Target: Carrier domain-containing protein, from Pseudomonadota.

Target sequence: MPHLEAVKHILSTTLGLGRQALDAETPLLGSIPELDSMAVVNVITALEGHFGIAVADDEIHARHFSTVATLAEFVREKLR

Starting antibody Fv, with VH and VL each numbered sequentially: VH: QITLKESGPTLVKPTQTLTLTCTVSGFSLTSNNVHWIRQPPGKALEWLGVILRSGKKFYNAAFMSRLTITKDNSKNQVVLTMNNMDPVDTATYYCARSLPGEPYFDYWGQGTLVTVSS VL: DIQMTQSPSSLSASVGDRVTITCKASQDIFINVAWYQQKPGKAPKLLIYDASNRATGVPDRFSGSGYGTDFTFTISSLQPEDIATYFCQQTTKLPRTFGQGTKLEIK

Here is the predicted structure of the unmutated complex.
């Protein structure tokens, strides 16, 4: 999975989690209490800054935050 | 072959507006991000801002009140405008490319020294 | 902003020596560091990205390593053409920030 480790790092630093707390299949939205609505905005901002991509409000949906892997796949698609 | 070249005035008076143009060749502005970075004499590099392939811009907060970056994809030009220049803004100004997803600068222009003095 | 603190500020070494330069980030940046060579009066040239990957055409005497906050750049056998200033850059966040540089001289 491209970008998986970078996305894990962004998630763990933004949410204040240890790196070992996250794997590709780790459920995110609705499963991690630290991932509230403000944290989602902060994660998106961190992704934009790191990867040099633009994420419009209408491009990101709850399904992209299902697992670490689905978020990494969203990044891969934006880099196309 | 990929190139970037900065052009514009080399001497600016305090309070004037600096306008620099980065002309690119060998890659498309619709597929690449272009950054502006400066280096004051004998000092560390300072990142000023970026215009993404999409046209979205990010600015260094330290400069964003005075800084505008624009581009014309068809002319292969990226333009830096910096208002209210001061002698401390004397620096070599570079434009540099990054690919989306690769947040480092693989190609740089030669740079242009801009001196701000009375 | 993420600060990059580089050491040493200057270094003098002989041809053939192993040279090591370090960067410390003010917060965890994973592997998100690049290293550049800048010769006097010239634009920087990318040498290393993502802590340890050499850019295309960069000789294998240049290497990098590190994770988290502590990063190392190494020239395994110094050559006369390696006289330059070397600096690191963090690639985690905007604004991009750079180390203050290490001037490398041949004695």
């Amino acid at each position: 999975m491209p970008h998986l480790e970078a996305v894990k790092h962004i998630l763990s630093t933004t949410l204040g989690l240890g790196r070992q707390a996250l794997d590709a299949e780790t459920p995110l939205l609705g499963s991690i209490p630290e991932l509230d609505s403000m944290a989602v905005v902060n994660v998106i901002t961190a992704l934009e800054g790191h990867f040099g991509i633009a994420v419009a409000d209408d491009e990101i949906h709850a399904r992209h935050f299902s697992t670490v892997a689905t978020l990494a796949e969203f990044v891969r698609e934006k880099l196309r | 072959q990929i190139t970037l070249k900065e052009s514009g005035p080399t001497l600016v008076k305090p309070t004037q507006t600096l306008t620099l143009t980065c002309t690119v060749s060998g890659f498309s502005l619709t597929s690449n991000n272009v950054h502006w970075i400066r280096q004051p004499p004998g000092k560390a590099l300072e990142w000023l801002g970026v215009i993404l392939r999409s046209g979205k811009k990010f600015y260094n907060a330290a400069f964003m009140s005075r800084l505008t970056i624009t581009k014309d994809n068809s002319k292969n030009q990226v333009v830096l405008t910096m208002n209210n220049m001061d002698p401390v803004d004397t620096a070599t100004y570079y434009c540099a490319r990054s690919l989306p997803g690769e947040p480092y600068f693989d190609y740089w222009g030669q740079g242009t020294l801009v001196t701000v003095s009375s | 902003d993420i600060q990059m603190t580089q050491s040493p500020s200057s270094l003098s070494a002989s041809v053939g020596d192993r040279v090591t330069i370090t960067c410390k980030a003010s917060q965890d940046i994973f592997i998100n560091v690049a290293w550049y060579q800048q010769k006097p009066g010239k634009a920087p040239k990318l040498l290393i990205y993502d802590a340890s990957n050499r850019a295309t055409g960069v000789p294998d005497r240049f290497s990098g390593s590190g994770y988290g906050t502590d990063f190392t750049f190494t020239i395994s056998s110094l050559q006369p053409e390696d006289i330059a200033t070397y600096f690191c850059q963090q690639t985690t966040k905007l604004p991009r920030t750079f180390g203050q540089g290490t001037k490398l001289e041949i004695k």

All structures here are computed, and every effect on binding is a prediction that no experiment has tested.

## Mutant 1

Problem: Assess whether VL D28P damages binding to the target.

Solution: It does; predicted binding suffers greatly. VL D28 hydrogen-bonds to target H9, whereas the mutant cannot be placed reliably on the target. Proline lacks a hydrogen-bonding side chain and restricts the backbone, either of which could unsettle CDR-L1. The starting design remains the template, the best design so far and the basis of the next mutant.

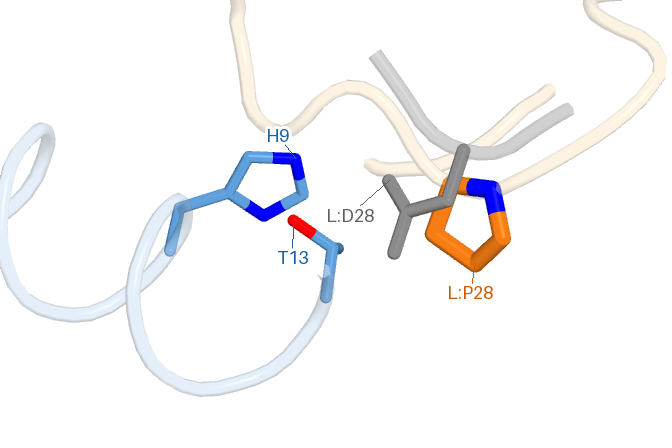
VL D28P near target H9 and T13, with the old side chain gray, the new one orange and target residues blue. Dashes in these pictures mark polar contacts in a single prediction; the description keeps to bonds found in a majority of the models.

## Mutant 2

Problem: Suppose VH N33H were introduced. What would happen to binding?

Solution: It would probably weaken sharply. In CDR-H1, N33 hydrogen-bonds to the backbone of target G52, and with histidine no convincing complex emerges. The larger ring may not fit where the small amide meets the target loop. The template keeps N33.

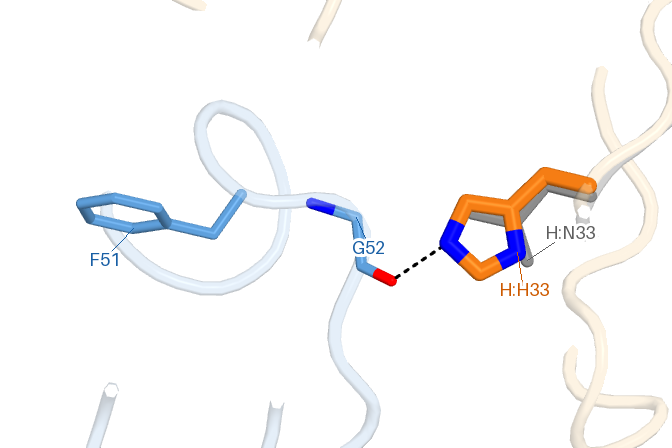
VH N33H beside target F51 and G52.

## Mutant 3

Problem: Is the interaction with the target likely to be reinforced by VH Y104R?

Solution: Yes, it is likely reinforced. Neither tyrosine nor arginine at this CDR-H3 position touches the target consistently, so direct contacts do not explain the gain. This mutant becomes the template.

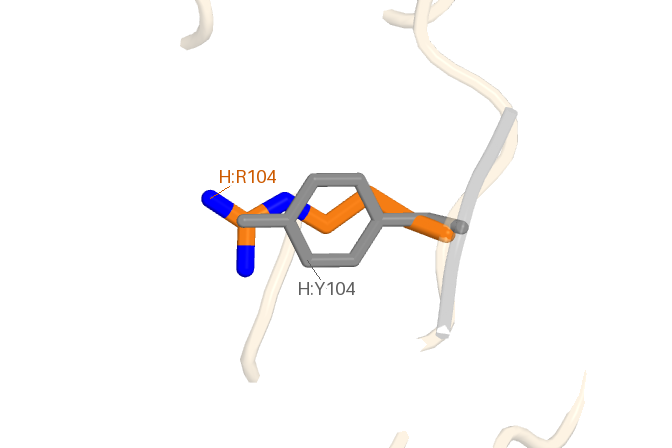
VH Y104R, with no target residue close enough to draw.

## Mutant 4

Problem: What's VH E102A likely to do to binding?

Solution: Likely nothing. This CDR-H3 residue has no lasting contact with the target before or after, which may be why its charge is dispensable. The change is not kept.

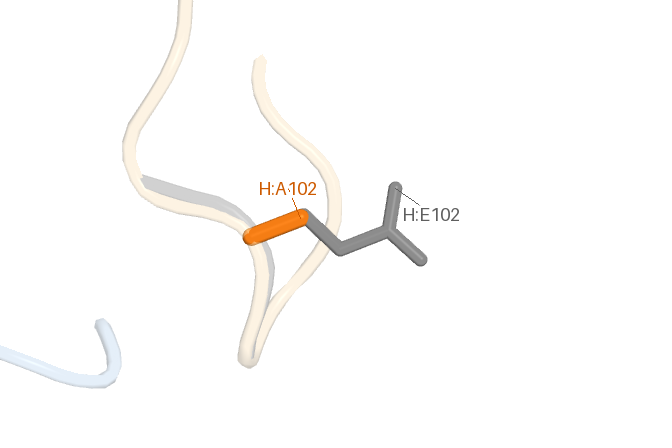
VH E102A, with no target residue in drawing range.

## Mutant 5

Problem: Should VL K93Q be considered a gain-of-binding change?

Solution: No, it is predicted to be neutral. Neither the charged lysine nor the uncharged glutamine in CDR-L3 engages the target steadily, so there seems little to gain or lose. The template stays as it is.

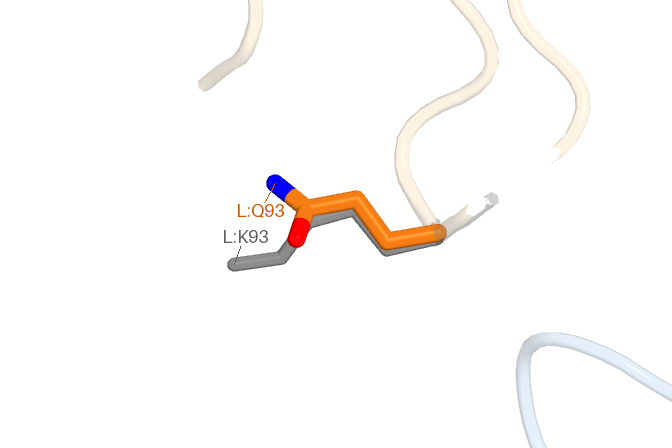
VL K93Q, with no target residue near enough to show.

## Mutant 6

Problem: Assess whether VH P103T damages binding to the target.

Solution: It does; modeled binding suffers badly. In the template, P103 of CDR-H3 rests against target H50, while the mutant has no dependable binding geometry. The proline ring may supply both a nonpolar surface and a useful loop shape in this design. P103 stays.

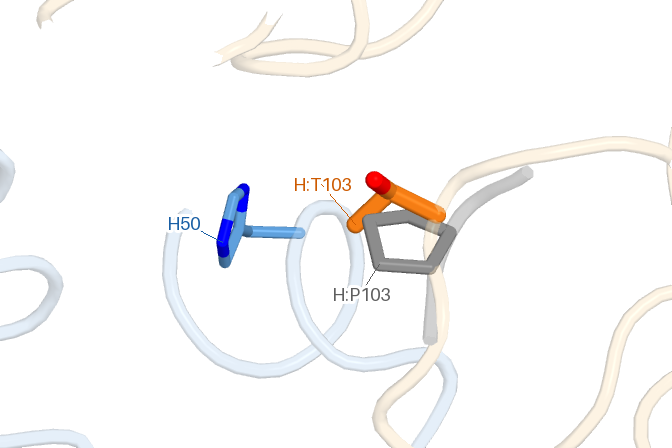
VH P103T next to target H50.

## Mutant 7

Problem: Suppose VH L52G and S54G were introduced along with VL D28N and F30V. What would happen to binding?

Solution: It would probably weaken greatly. In the template, VH L52 lies against target G52, I53 and A54, and VH S54 grazes target A54. VL D28 hydrogen-bonds to target H9 and forms a salt bridge with target R19, while VL F30 covers target E5 and H9 and bonds to the latter through its backbone.

The mutant yields no reliable complex. Loss of nonpolar bulk in CDR-H2 and CDR-L1, together with a charge, is a plausible cause, but no single change can be blamed. None is kept.

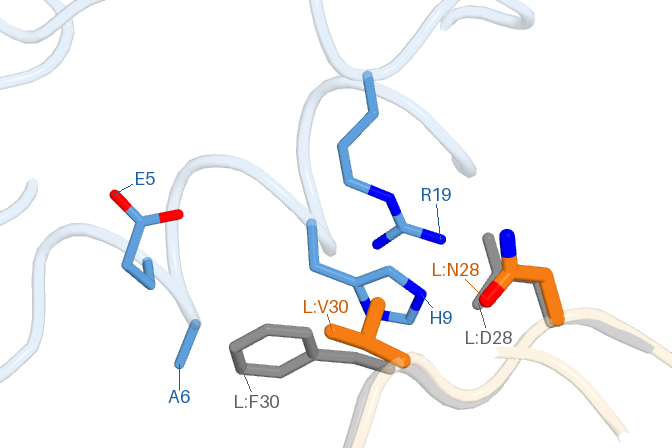
VL F30V and D28N, overlaid on the template's pose, with target E5, A6, H9 and R19.

## Mutant 8

Problem: Is the interaction likely to be reinforced by VH L99I?

Solution: Yes, it is predicted to strengthen. Neither residue makes steady contact with the target, so contacts offer no explanation. Isoleucine branches closer to the backbone and might influence the shape of CDR-H3 in this setting. L99I joins VH Y104R in the template.

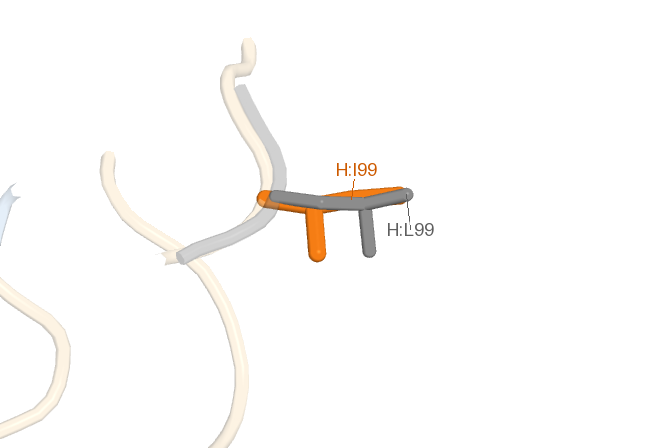
VH L99I, with no target residue close enough to draw.

## Mutant 9

Problem: What's VL D28E likely to do to binding?

Solution: Likely diminish it, and by a lot. Both residues make a backbone hydrogen bond to target H9 and a salt bridge with target R19, so the contacts do not account for the loss. Glutamate's extra methylene may make the same interactions harder to accommodate. The template retains aspartate.

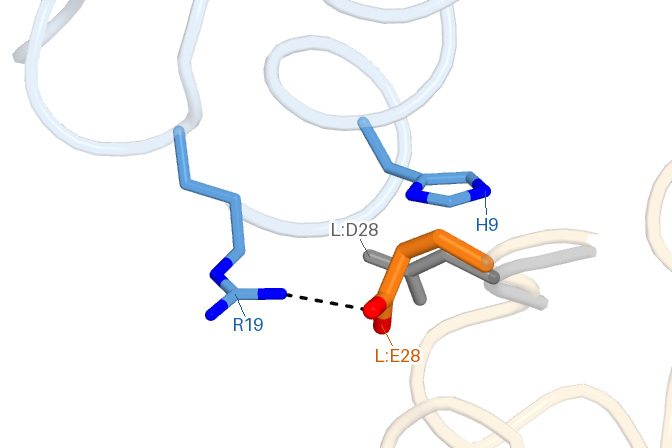
VL D28E with target H9 and R19.

## Mutant 10

Problem: Should VL I29N be considered a gain-of-binding change?

Solution: No, it is expected to lose binding. Old and new residues alike only brush target H9, which leaves the cause unclear. Isoleucine may support CDR-L1 from within, a role poorly suited to polar asparagine. The change is dropped.

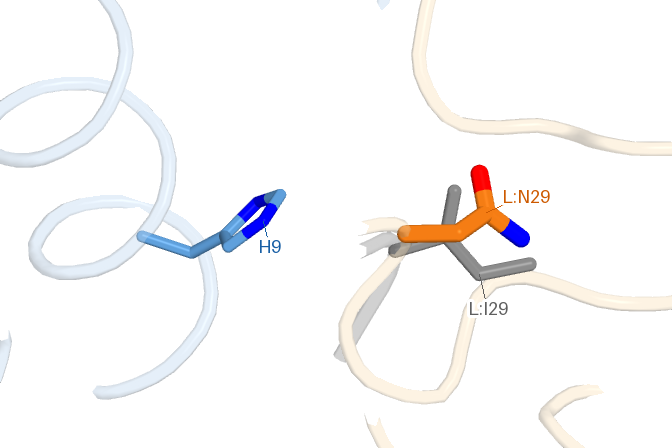
VL I29N near target H9.

## Mutant 11

Problem: Assess whether VH R53E, combined with VL N32F, V33L and K93Q, damages binding.

Solution: It doesn't; predicted binding improves. Where VL N32 only skims target H9 and H50, F32 sits against both and against target A6. VH R53 gives up a hydrogen bond to the backbone of target K78, and its replacement just reaches target G52. VL positions 33 and 93 have no steady target contact either way.

An aromatic ring suits a patch made of alanine and histidines, so the new packing is a plausible source of the gain, although N32F is not tested alone. All four changes enter the template.

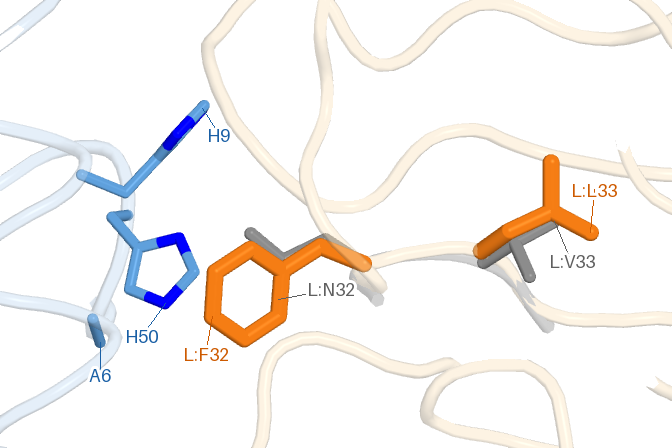
VL N32F and V33L with target A6, H9 and H50.

## Mutant 12

Problem: Suppose VH I99L were introduced. What would happen to binding?

Solution: Probably little change at all. The restored leucine grazes target F51, whereas isoleucine has no steady contact. The predicted advantage of isoleucine in mutant 8 thus appears to depend on the surrounding sequence. The template keeps I99.

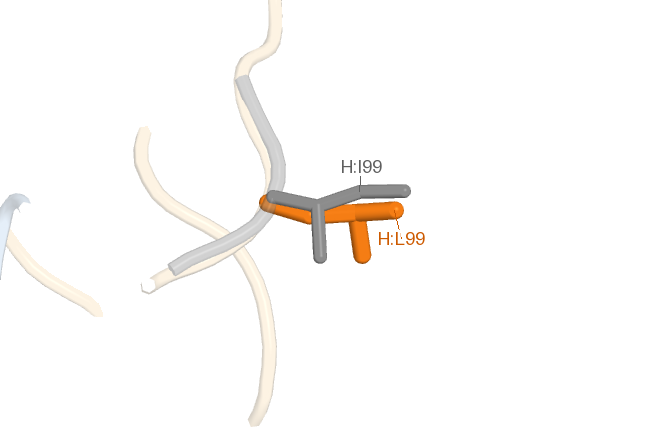
VH I99L, with no target residue near enough to show.

## Mutant 13

Problem: Is the interaction likely to be reinforced by VH N33S, F58L and G101D together with VL L94W?

Solution: No, it is likely undermined severely. In the template, VH N33 hydrogen-bonds to the backbone of target G52, and VH G101 pairs backbone to backbone with target F51. VH F58 leans on target E48, and VL L94 on target G49.

The mutant finds no trustworthy pose. Such close approaches to the target's main chain may leave little room for aspartate or tryptophan, while serine and leucine may fall short of their partners. These effects cannot be separated, and the template is unchanged.

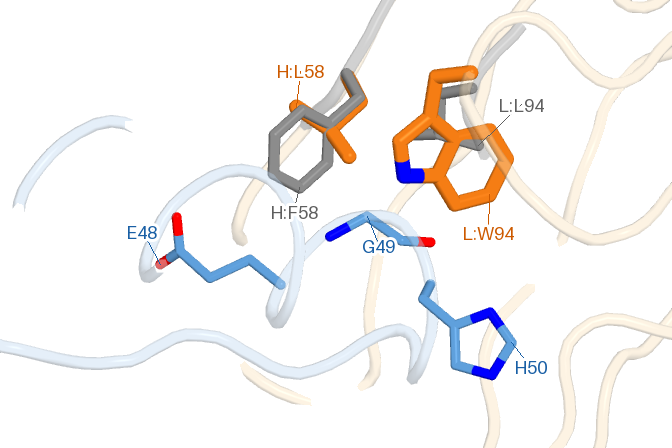
VL L94W and VH F58L, overlaid on the template's pose, with target E48, G49 and H50.

## Mutant 14

Problem: What's VH E102Y, with VL D28E, F32Y and T91V, likely to do to binding?

Solution: Likely diminish it greatly. VL Y32 gains a hydrogen bond to the backbone of target A6 and still lies against A6 and H50, but no longer against H9. VL E28 trades a backbone hydrogen bond to target H9 for packing and a salt bridge with target R19. VL V91 loses the backbone hydrogen bond to target H50, and the unchanged VH P103 loses its packing there. VH position 102 brushes target F51 either way.

The new polar contacts apparently cannot make up for a looser hold on the two histidines, and D28E is already unfavorable alone in mutant 9. Nothing is carried forward.

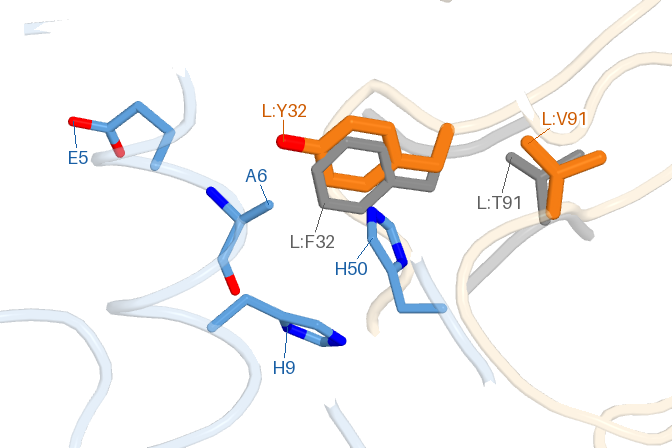
VL F32Y and T91V with target E5, A6, H9 and H50.

## Mutant 15

Problem: Should VH S54G with VL D28L, F30M and T92V be considered a gain-of-binding mutant?

Solution: No, it shows a large predicted loss. VL L28 lacks the backbone hydrogen bond to target H9, and VL M30 keeps the packing against target E5 and H9 but not R19. VL V92 retains its backbone bond to target H50 and now presses on target H9, while the unchanged VL F32 stops doing so. VH G54 loses a faint contact with target A54.

A poorer fit of CDR-L1 around target H9 may be responsible, though no change is isolated. The template stands.

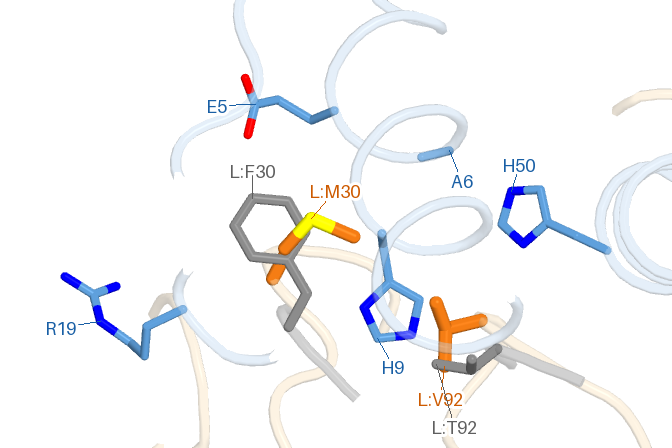
VL F30M and T92V with target E5, A6, H9, R19 and H50.

## Mutant 16

Problem: Assess whether VH S54I and P100D, with VL L94F and R96P, damage binding.

Solution: They do; computed binding suffers heavily. In the template, VL R96 hydrogen-bonds to the backbone of target G49 and H50, and VL L94 rests on target G49. VH P100 lightly touches target F51, G52, I53 and L79, as VH S54 does target A54.

No credible complex forms in the model. Proline cannot replace arginine as a donor to backbone carbonyls, which makes R96P a suspect, but the other changes may contribute. All are discarded.

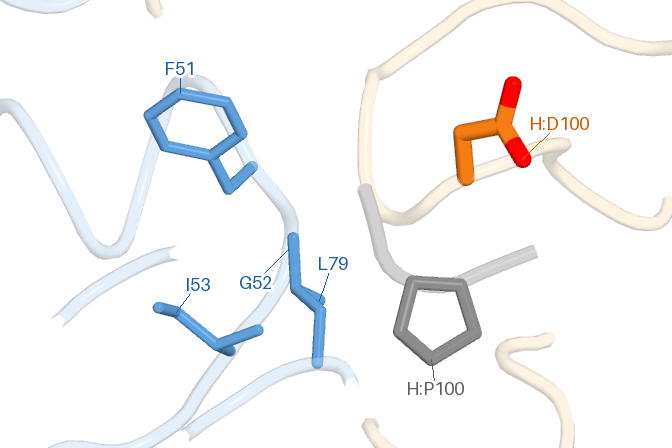
VH P100D, overlaid on the template's pose, with target F51, G52, I53 and L79.

## Mutant 17

Problem: Suppose VH E53P and P103T were introduced with VL D28K and F30Y. What would happen to binding?

Solution: It would probably weaken. VL K28 loses the backbone hydrogen bond to target H9 and only grazes H9 and T13, while VH P53 loses a slight touch on target G52. VL Y30 preserves the packing against target E5, H9 and R19. VH T103 still meets target H50, so threonine can fit here despite mutant 6.

A positive lysine near target R19 may be unfavorable, but its share of the loss is unknown. These changes are not kept.

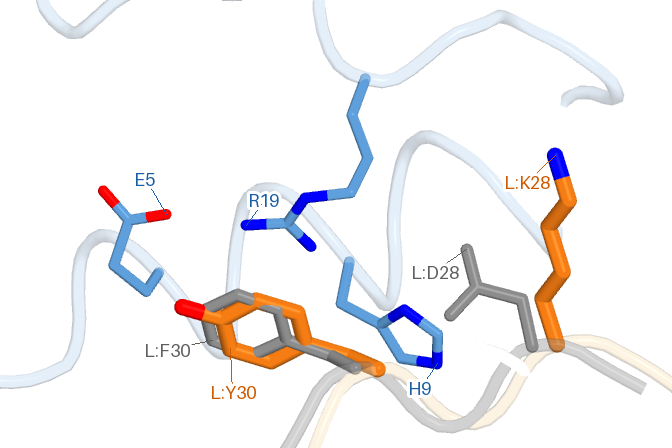
VL F30Y and D28K with target E5, H9 and R19.

## The resulting design

The best design is mutant 11, which carries VH R53E, L99I and Y104R and VL N32F, V33L and K93Q. It is predicted to bind far better than the starting design, and its interface is modeled with confidence.

Final sequence: VH: QITLKESGPTLVKPTQTLTLTCTVSGFSLTSNNVHWIRQPPGKALEWLGVILESGKKFYNAAFMSRLTITKDNSKNQVVLTMNNMDPVDTATYYCARSIPGEPRFDYWGQGTLVTVSS VL: DIQMTQSPSSLSASVGDRVTITCKASQDIFIFLAWYQQKPGKAPKLLIYDASNRATGVPDRFSGSGYGTDFTFTISSLQPEDIATYFCQQTTQLPRTFGQGTKLEIK

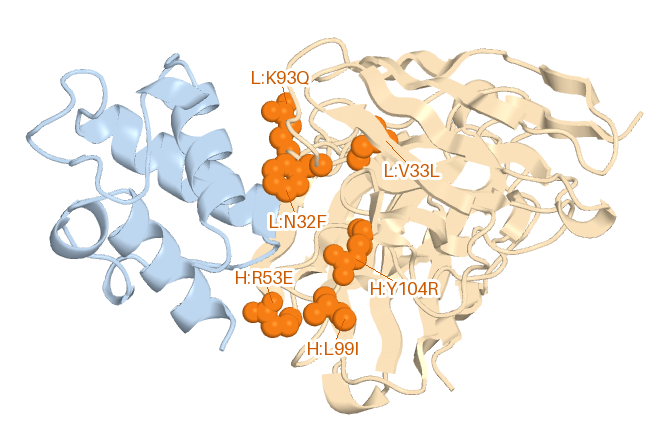
The whole final complex, with the target pale blue, the binder pale orange and side chains that differ from the start as orange spheres.

## What this target wants from a binder

Around target H9, the predictions favor a CDR-L1 with a short acidic residue and aromatic surfaces: VL D28, F30 and F32, with nonpolar I29 alongside. F32 spans target A6, H9 and H50, though its benefit is inferred from a combined change. Every mutant that replaces D28 fares worse, even with glutamate.

Along target E48 to A54, they favor hydrogen bonds to the backbone, from the small amide of VH N33, the main chain of VH G101 and the long donor side chain of VL R96. Nonpolar VH L52, F58 and P103 and VL L94 provide packing. Positive VH K56 pairs with target E48, and the backbones of VL T91 and T92 bond to target H50.

Away from direct contact, the predictions favor arginine at VH 104 and tolerate alanine at VH 102 and glutamine at VL 93. They disfavor proline at VL 28, histidine at VH 33 and threonine at VH 103, as well as combinations that strip away packing side chains, disturb the bonds to the target's backbone or loosen the hold on target H9 and H50.